# Mutating a minibinder against a pyrophosphokinase

The target was 2-amino-4-hydroxy-6-hydroxymethyldihydropteridine pyrophosphokinase from Gammaproteobacteria.

Target sequence: MQAFIGLGSNLDQPAQRLISALCALQRMPGLQLLHHSRLYRSAPIGPQDQPDYVNAVALVRFAGAAHDLLHTLQALELAGGRQRLRHWGERTLDLDILLIDDQCINTPDLQVPHPQMVNRAFVLQPLLEISPHALLPDGTPLGSFLEQVREQRLSPLEELDCDALIE

Starting binder: QREEERDRRFEELAERLIRELEEEGDEEAARYVRRMLERWKRGEIAREVLMFILELFAEALGSRELEEALEELERQ

The predicted pose of the binder on its target:
């Protein structure tokens, strides 16, 4: 199956954390990284004393079940977040399943499409960068949601050779 | 028979990892790994997925003994 994965981090060296997450993800047997977006900086929602987020989207092929992919992402989040000092502190890594082919999944622990993806510029812009014609399972173009998130500010980070670092 | 012995060793390493996570005070990670171990025992996740999970947390702990034990088991 093919899946879009949302990645985000707002703690020390967030770009390096996202690249490390992509490298670790490629170590999973049966997972192939097909494409990834540039990294984007976004402002935090709420208190402005938090660091900016860095976000990206990746496209993967995975030879397992959707819940196996979910468990893989959860493990990466928790293992990558070992530097978290507090239960309610800032997260070091967020990994979300956004889409899986044209599937709709609604189980207690997994919702696909991700229910907030159409409300988040930091998902839509990088996703459409790597898949300009992406659709929701019902055929609605994801590009049609860009207007409603236009006020969410994003900027690409300095160009990095992410492909070389991920390999 | 060999698979049963390999599964017992796998479960033993998972239990050691859970204890080390608890000893470090990382109850969230310990509960997560236990949930995944129980799902694997029920056939709900693949062995390769659980192996990957255990390796991630062993690396995060810096437990080279657990890392080496997991690598050895994977080769078998």
């Amino acid at each position: 199956m093919q899946a879009f994965i949302g990645l985000g981090s707002n703690l020390d060296q967030p770009a390096q954390r996202l690249i490390s997450a992509l490298c670790a993800l490629q170590r999973m047997p049966g997972l192939q990284l097909l494409h990834h977006s540039r990294l984007y900086r976004s402002a935090p929602i709420g208190p402005q004393d938090q660091p900016d987020y860095v976000n990206a989207v990746a496209l993967v092929r995975f030879a397992g079940a959707a819940h196996d992919l979910l468990h893989t992402l959860q493990a990466l989040e928790l293992a990558g977040g070992r530097q978290r000092l507090r239960h309610w502190g800032e997260r070091t890594l967020d990994l979300d399943i956004l889409l899986i082919d044209d599937q709709c999944i609604n189980t207690p622990d997994l919702q696909v499409p991700h229910p907030q993806m159409v409300n988040r510029a930091f998902v839509l812009q990088p996703l459409l960068e790597i898949s300009p014609h992406a659709l929701l399972p019902d055929g609605t173009p994801l590009g049609s949601f860009l207007e409603q998130v236009r006020e969410q500010r994003l900027s690409p980070l300095e160009e990095l050779d992410c492909d070389a670092l991920i390999e | 028979q060999r698979e049963e012995e390999r599964d017992r060793r796998f479960e033993e390493l998972a239990e050691r990892l859970i204890r080390e996570l608890e000893e470090e005070g990382d109850e969230e990670a310990a509960r997560y790994v236990r949930r995944m171990l129980e799902r694997w025992k029920r056939g709900e996740i693949a062995r390769e997925v659980l192996m990957f999970i255990l390796e991630l947390f062993a690396e995060a702990l810096g437990s080279r003994e657990l890392e080496e034990a997991l690598e050895e088991l994977e080769r078998q």

All structures and binding effects described here were predicted by computer rather than measured.

## Trial 1: p.Phe52Tyr

The p.Phe52Tyr variant was compared with the parent sequence, and its predicted binding was far worse. Phe52, on the binder's third helix, had nestled among the target's Ala24, Arg27, Met28, Thr72 and Leu76. With tyrosine, the binder could not be placed reliably. This largely greasy patch may have offered neither room nor a partner for the added hydroxyl.

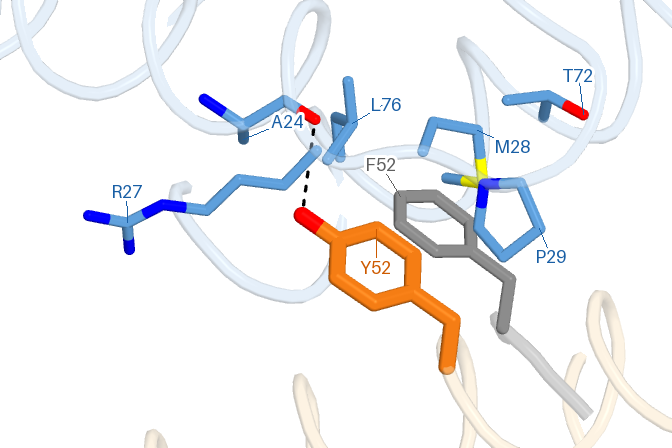
Binder p.Phe52Tyr (old side chain gray, new orange) with the target's Ala24, Arg27, Met28, Thr72 and Leu76 (blue). These views use one predicted model apiece and draw its polar contacts as dashes; a bond that most other predictions lack is treated as absent in the text.

## Trial 2: p.Val49Ile

The computed effect of p.Val49Ile on binding was roughly neutral. On the binder's third helix, valine had rested against the target's Met28 and Asp68, whereas isoleucine reached its Phe62. The binder's Phe52 also traded target Leu76 for Pro29. The extra carbon seemed to rearrange the packing without improving it, and valine stayed.

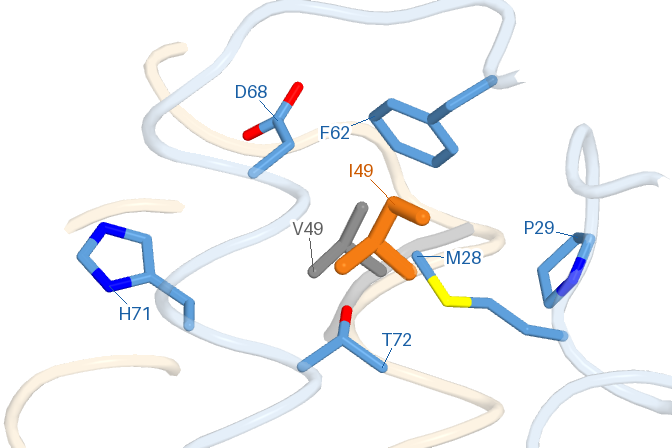
Binder p.Val49Ile with the target's Met28, Phe62 and Asp68.

## Trial 3: p.Ile45Val

For p.Ile45Val, the predicted verdict was stabilizing for binding. Ile45, in the loop before the binder's third helix, had leaned on the target's His71. The shorter valine only grazed His71 and Asp68, and the binder's Ala60 lost its packing against target Ala79.

These thinner contacts did not explain the gain, though a smaller side chain may have let the loop settle more comfortably. The variant became the parent sequence.

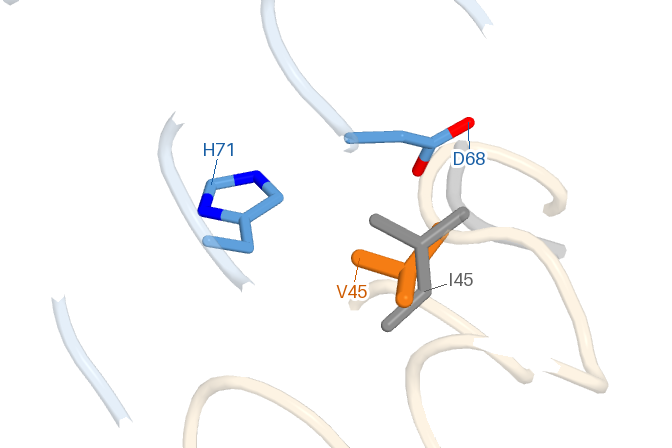
Binder p.Ile45Val with the target's Asp68 and His71.

## Trial 4: p.Leu56Ile

The p.Leu56Ile form of the binder was predicted to grip the target about as tightly as the parent sequence. Both isomers, on the third helix, covered the target's Ala75 and Leu76.

Nearby, the binder's Glu48 and Phe52 picked up target Pro29, and its Ile53 reached target His71. Binder Val49 and Phe52 let go of target Met28 and Leu76, respectively. The gains and losses apparently balanced, and leucine was kept.

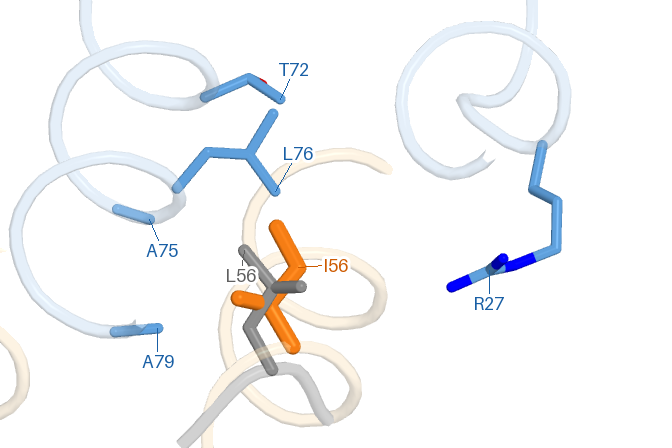
Binder p.Leu56Ile with the target's Ala75 and Leu76.

## Trial 5: p.Phe52Leu

In silico, the p.Phe52Leu variant's affinity fell far below that of the parent sequence. The binder's phenylalanine had spanned the target's Arg27, Met28, Thr72 and Leu76, but leucine yielded no dependable binding arrangement. Alongside the tyrosine result, this suggested that the patch needed a broad, flat, nonpolar ring, and that greasiness alone was not enough.

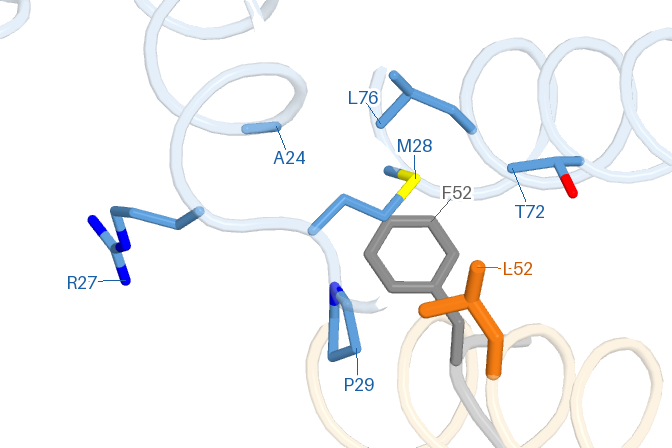
Binder p.Phe52Leu with the target's Arg27, Met28, Thr72 and Leu76.

## Trial 6: p.Ala60Gly

When introduced into the binder, p.Ala60Gly had essentially no effect on predicted binding. In the parent sequence, this third-helix alanine touched the target's Arg82, while glycine made no lasting contact with the target. The methyl group therefore seemed to contribute little. With nothing gained, alanine remained.

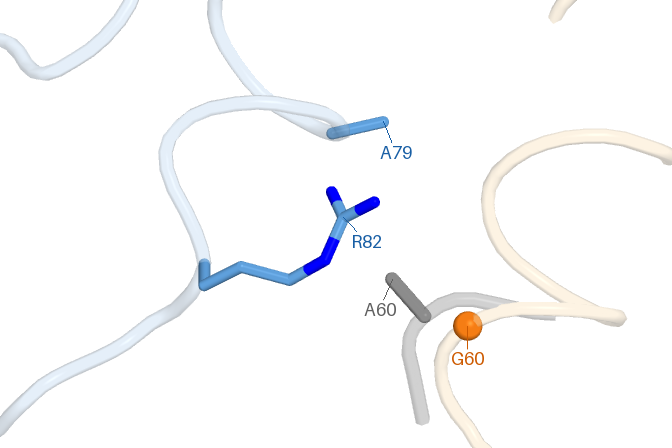
Binder p.Ala60Gly with the target's Ala79 and Arg82.

## Trial 7: p.Glu28Leu

Set against the parent sequence, the p.Glu28Leu variant was predicted to bind far worse. Glu28, on the binder's second helix, had lain against the target's Leu78. Leucine might look like a natural partner for that residue, yet no trustworthy complex emerged. The packing contact alone did not explain this, although glutamate's charge may have suited a spot near the target's Arg82.

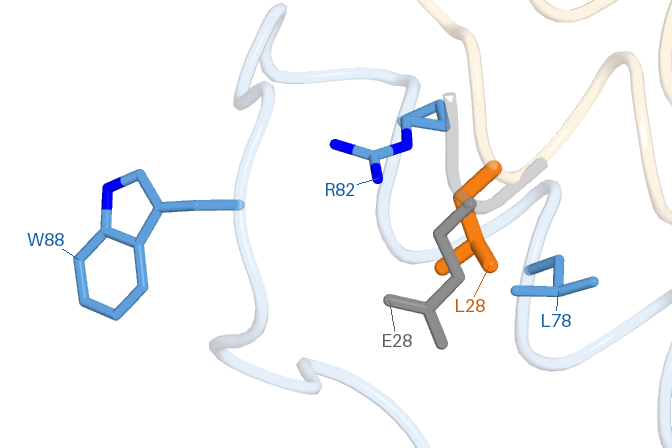
Binder p.Glu28Leu with the target's Leu78, Arg82 and Trp88.

## Trial 8: p.Leu56Asp

The modelled effect of p.Leu56Asp on binding was strongly negative. The binder's leucine had covered the target's Ala75 and Leu76, and with aspartate its position on the target became uncertain. A carboxylate pressed against these nonpolar side chains would give up water without finding a partner, a likely reason why aspartate fared so differently from isoleucine.

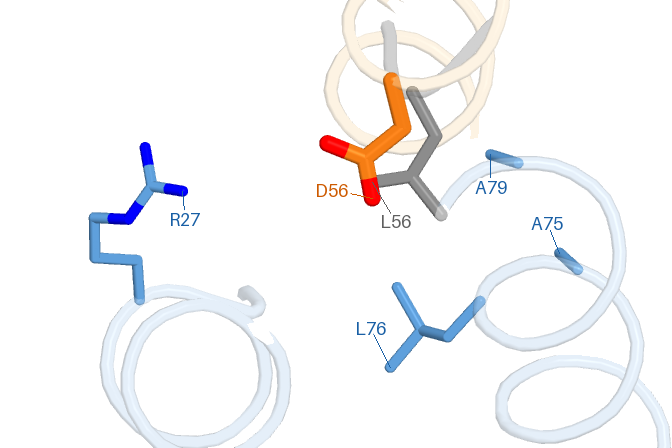
Binder p.Leu56Asp with the target's Ala75 and Leu76.

## Trial 9: p.Met36Asn

The computed verdict on p.Met36Asn was heavily destabilizing for binding. Methionine had reached from the binder's second helix to the target's His71, while the shorter, polar asparagine found no consistent partner.

The binder's Ala46 also lost a backbone hydrogen bond to target Asp68, and its Val49 left target Met28 and Asp68. Fresh contacts with the target's Pro29 and Ala79 did not compensate. Methionine's long, flexible chain may have steadied this whole end of the interface.

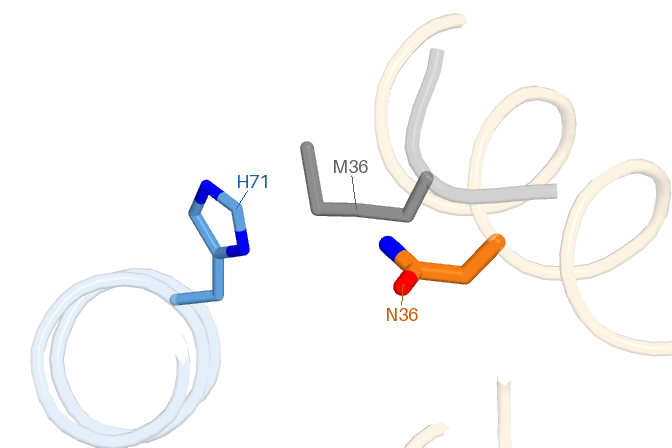
Binder p.Met36Asn with the target's His71.

## Trial 10: p.Glu59Leu

The p.Glu59Leu form was expected to hold the target much less tightly. Glu59, on the binder's third helix, had formed a salt bridge with the target's Arg27. Leucine could not pair with that charge and made no stable contact.

The binder's Phe52 also exchanged target Arg27 for Pro29, and the bond from binder Ala46 to target Asp68 disappeared. The salt bridge may have helped to position the arginine beside the binder's ring.

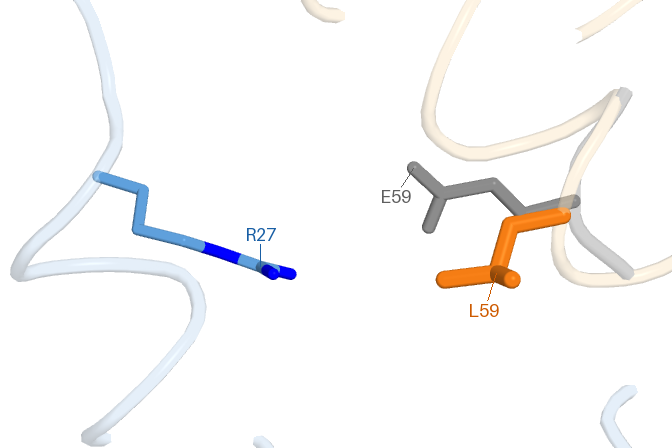
Binder p.Glu59Leu with the target's Arg27.

## Trial 11: p.Asp26Glu

In silico, the p.Asp26Glu variant's affinity declined relative to the parent sequence. Asp26, in the loop before the binder's second helix, had rested against the target's Arg82 and formed a salt bridge with it. Glutamate instead lay against target Trp88 and hydrogen-bonded to its backbone, while binder Ala46 lost its bond to target Asp68. The charge was unchanged, so side-chain length appeared to matter.

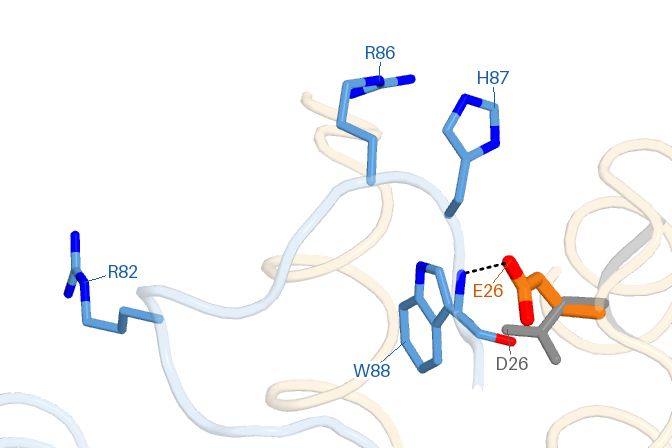
Binder p.Asp26Glu with the target's Arg82 and Trp88.

## Trial 12: p.Asp26Gln

Introducing p.Asp26Gln severely impaired predicted binding. Longer than aspartate and uncharged, glutamine gave up the salt bridge to the target's Arg82 and settled against its Trp88 without a hydrogen bond.

The binder's Leu56 and Glu59 engaged target Arg82, the latter through a salt bridge, and binder Phe57 reached target Trp88. Meanwhile, binder Phe52 lost target Arg27. The new contacts apparently could not replace the original pairing.

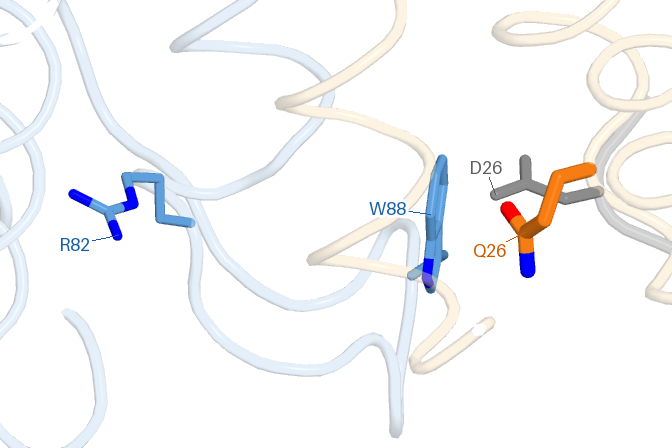
Binder p.Asp26Gln with the target's Arg82 and Trp88.

## Trial 13: p.Tyr32Phe

The p.Tyr32Phe variant was weighed against the parent sequence, and its predicted binding was better. Tyr32, on the binder's second helix, had lain across the target's Gln74, Ala75 and Leu78 and hydrogen-bonded to the backbone of its His71. Phenylalanine kept the packing and lost the bond.

A partly buried hydroxyl has to shed water, and this bond may not have repaid that cost. The mutation joined p.Ile45Val in the parent sequence.

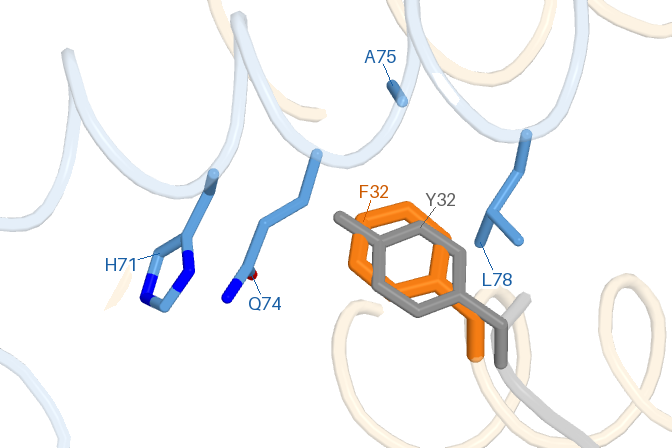
Binder p.Tyr32Phe with the target's His71, Gln74, Ala75 and Leu78.

## Trial 14: p.Leu56Phe

The predicted effect of p.Leu56Phe on binding was sharply negative. Phenylalanine kept leucine's contacts with the target's Ala75 and Leu76 and extended to its Ala24 and Ala79. The binder's Phe32 and Ile53 came against target His71, but binder Arg39 lost its hydrogen bond to that histidine.

The bulky ring may have wedged the binder out of its preferred position. Touching more of the target did not amount to a better fit.

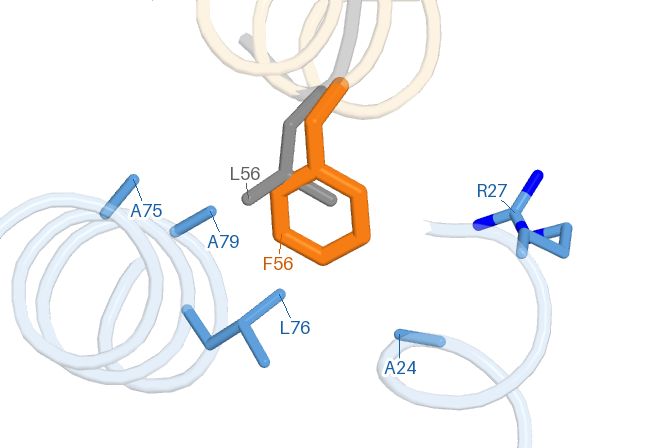
Binder p.Leu56Phe with the target's Ala24, Ala75, Leu76 and Ala79.

## Trial 15: p.Phe52Leu

Tried again with Phe32 now in the binder, p.Phe52Leu was computed to be strongly destabilizing for binding. Leucine retained only the target's Met28, giving up its Arg27, Thr72 and Leu76.

The binder's Leu56 gained target Met28, but its Val49 lost that contact, and the hydrogen bonds from binder Arg39 and Ala46 to the target vanished. The ring seemed to support the interface well beyond its own patch.

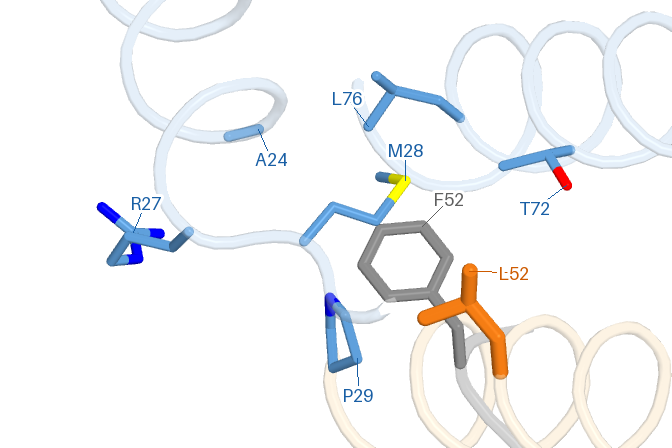
Binder p.Phe52Leu with the target's Arg27, Met28, Thr72 and Leu76.

## Trial 16: p.Ala60Met

The p.Ala60Met form was modelled as gripping the target about as tightly as the parent sequence. The binder's alanine now only brushed the target's Ala79, whereas methionine lay against both Ala79 and Arg82. Since neither this nor glycine made a clear difference, the position probably sat at a forgiving edge of the interface. Alanine stayed.

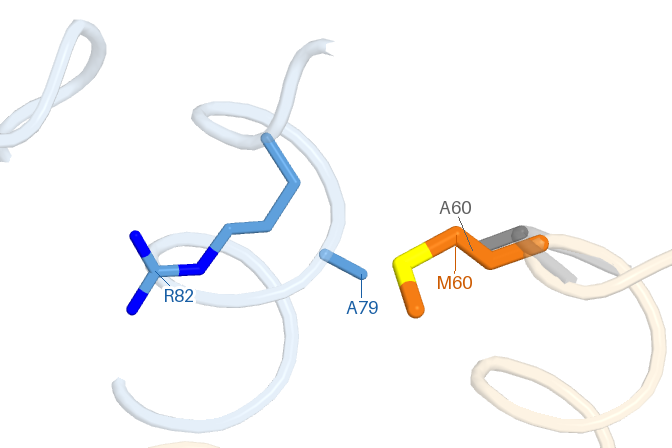
Binder p.Ala60Met with the target's Ala79 and Arg82.

## Trial 17: p.Asp26His

The p.Asp26His variant's computed affinity dropped below that of the parent sequence. Histidine abandoned the salt bridge with the target's Arg82 to touch and hydrogen-bond with its Trp88, which the binder's Ala29 also reached. Every replacement at this position had turned toward that tryptophan and fared worse, suggesting that the short acid's pairing with arginine was worth more.

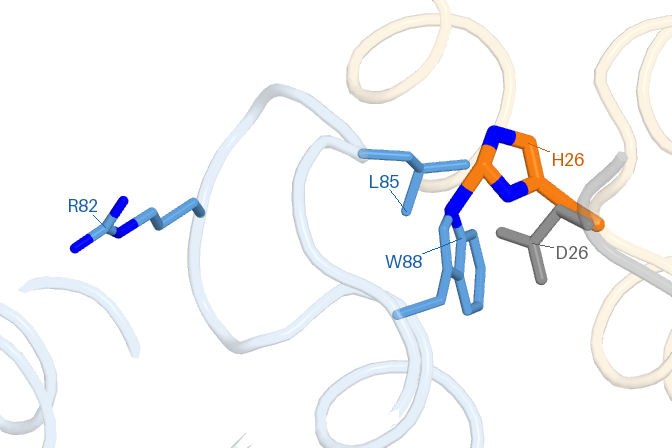
Binder p.Asp26His with the target's Arg82 and Trp88.

## Trial 18: p.Leu56Ile

When reintroduced, this time alongside the binder's Phe32, p.Leu56Ile left predicted binding about the same. Isoleucine kept the target's Leu76 but lost its Ala75. The binder's Phe32 and Ile53 gained target His71, while binder Phe52 slipped off target Leu76. A nonpolar side chain of the same size again seemed acceptable, and leucine was retained.

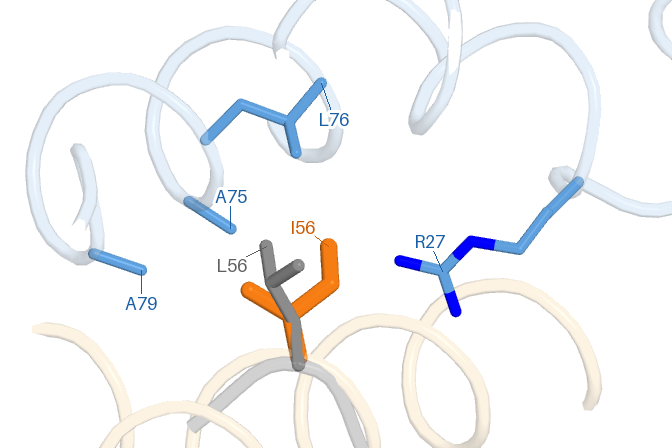
Binder p.Leu56Ile with the target's Ala75 and Leu76.

## The final design

The best design carried p.Tyr32Phe and p.Ile45Val, each of which slightly trimmed a side chain. It was predicted to bind far better than the starting binder, with a confidently modelled interface.

Final binder: QREEERDRRFEELAERLIRELEEEGDEEAARFVRRMLERWKRGEVAREVLMFILELFAEALGSRELEEALEELERQ

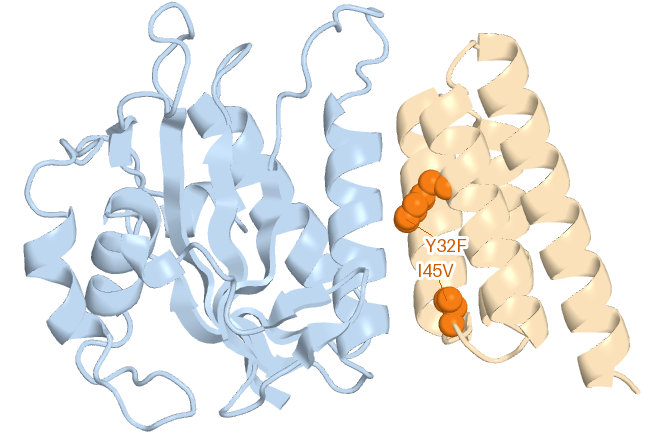
The final complex, with the target pale blue, the binder pale orange and the side chains changed by p.Tyr32Phe and p.Ile45Val as orange spheres.

## What this target wants from a binder

The predictions favored a closely fitted nonpolar core. Binder position 52 needed phenylalanine against the target's Arg27, Met28, Thr72 and Leu76. Position 56 took leucine or isoleucine near target Leu76, and position 32 preferred phenylalanine to tyrosine over target Gln74, Ala75 and Leu78. The binder's Ile53 and Phe57 completed the packing around target Ala75, though neither was varied.

Around that core, the predictions favored acids: binder Asp26 paired with target Arg82, binder Glu59 paired with target Arg27, and binder Glu28 beside target Leu78. Near the target's His71, they favored methionine at binder position 36 and valine at 45. The binder's Arg39 and the backbone of its Ala46, both unmutated, supplied hydrogen bonds to target His71 and Asp68. Binder position 60 tolerated small and long side chains, and 49 accepted valine or isoleucine.

The predictions argued against hydroxyls on the binder's rings at 32 and 52, a smaller side chain at 52, an acid or an aromatic ring at 56, and a short polar residue at 36. They also disfavored replacing the binder's interface acids with leucine, or giving up the salt bridge to the target's Arg82 for contacts with its Trp88.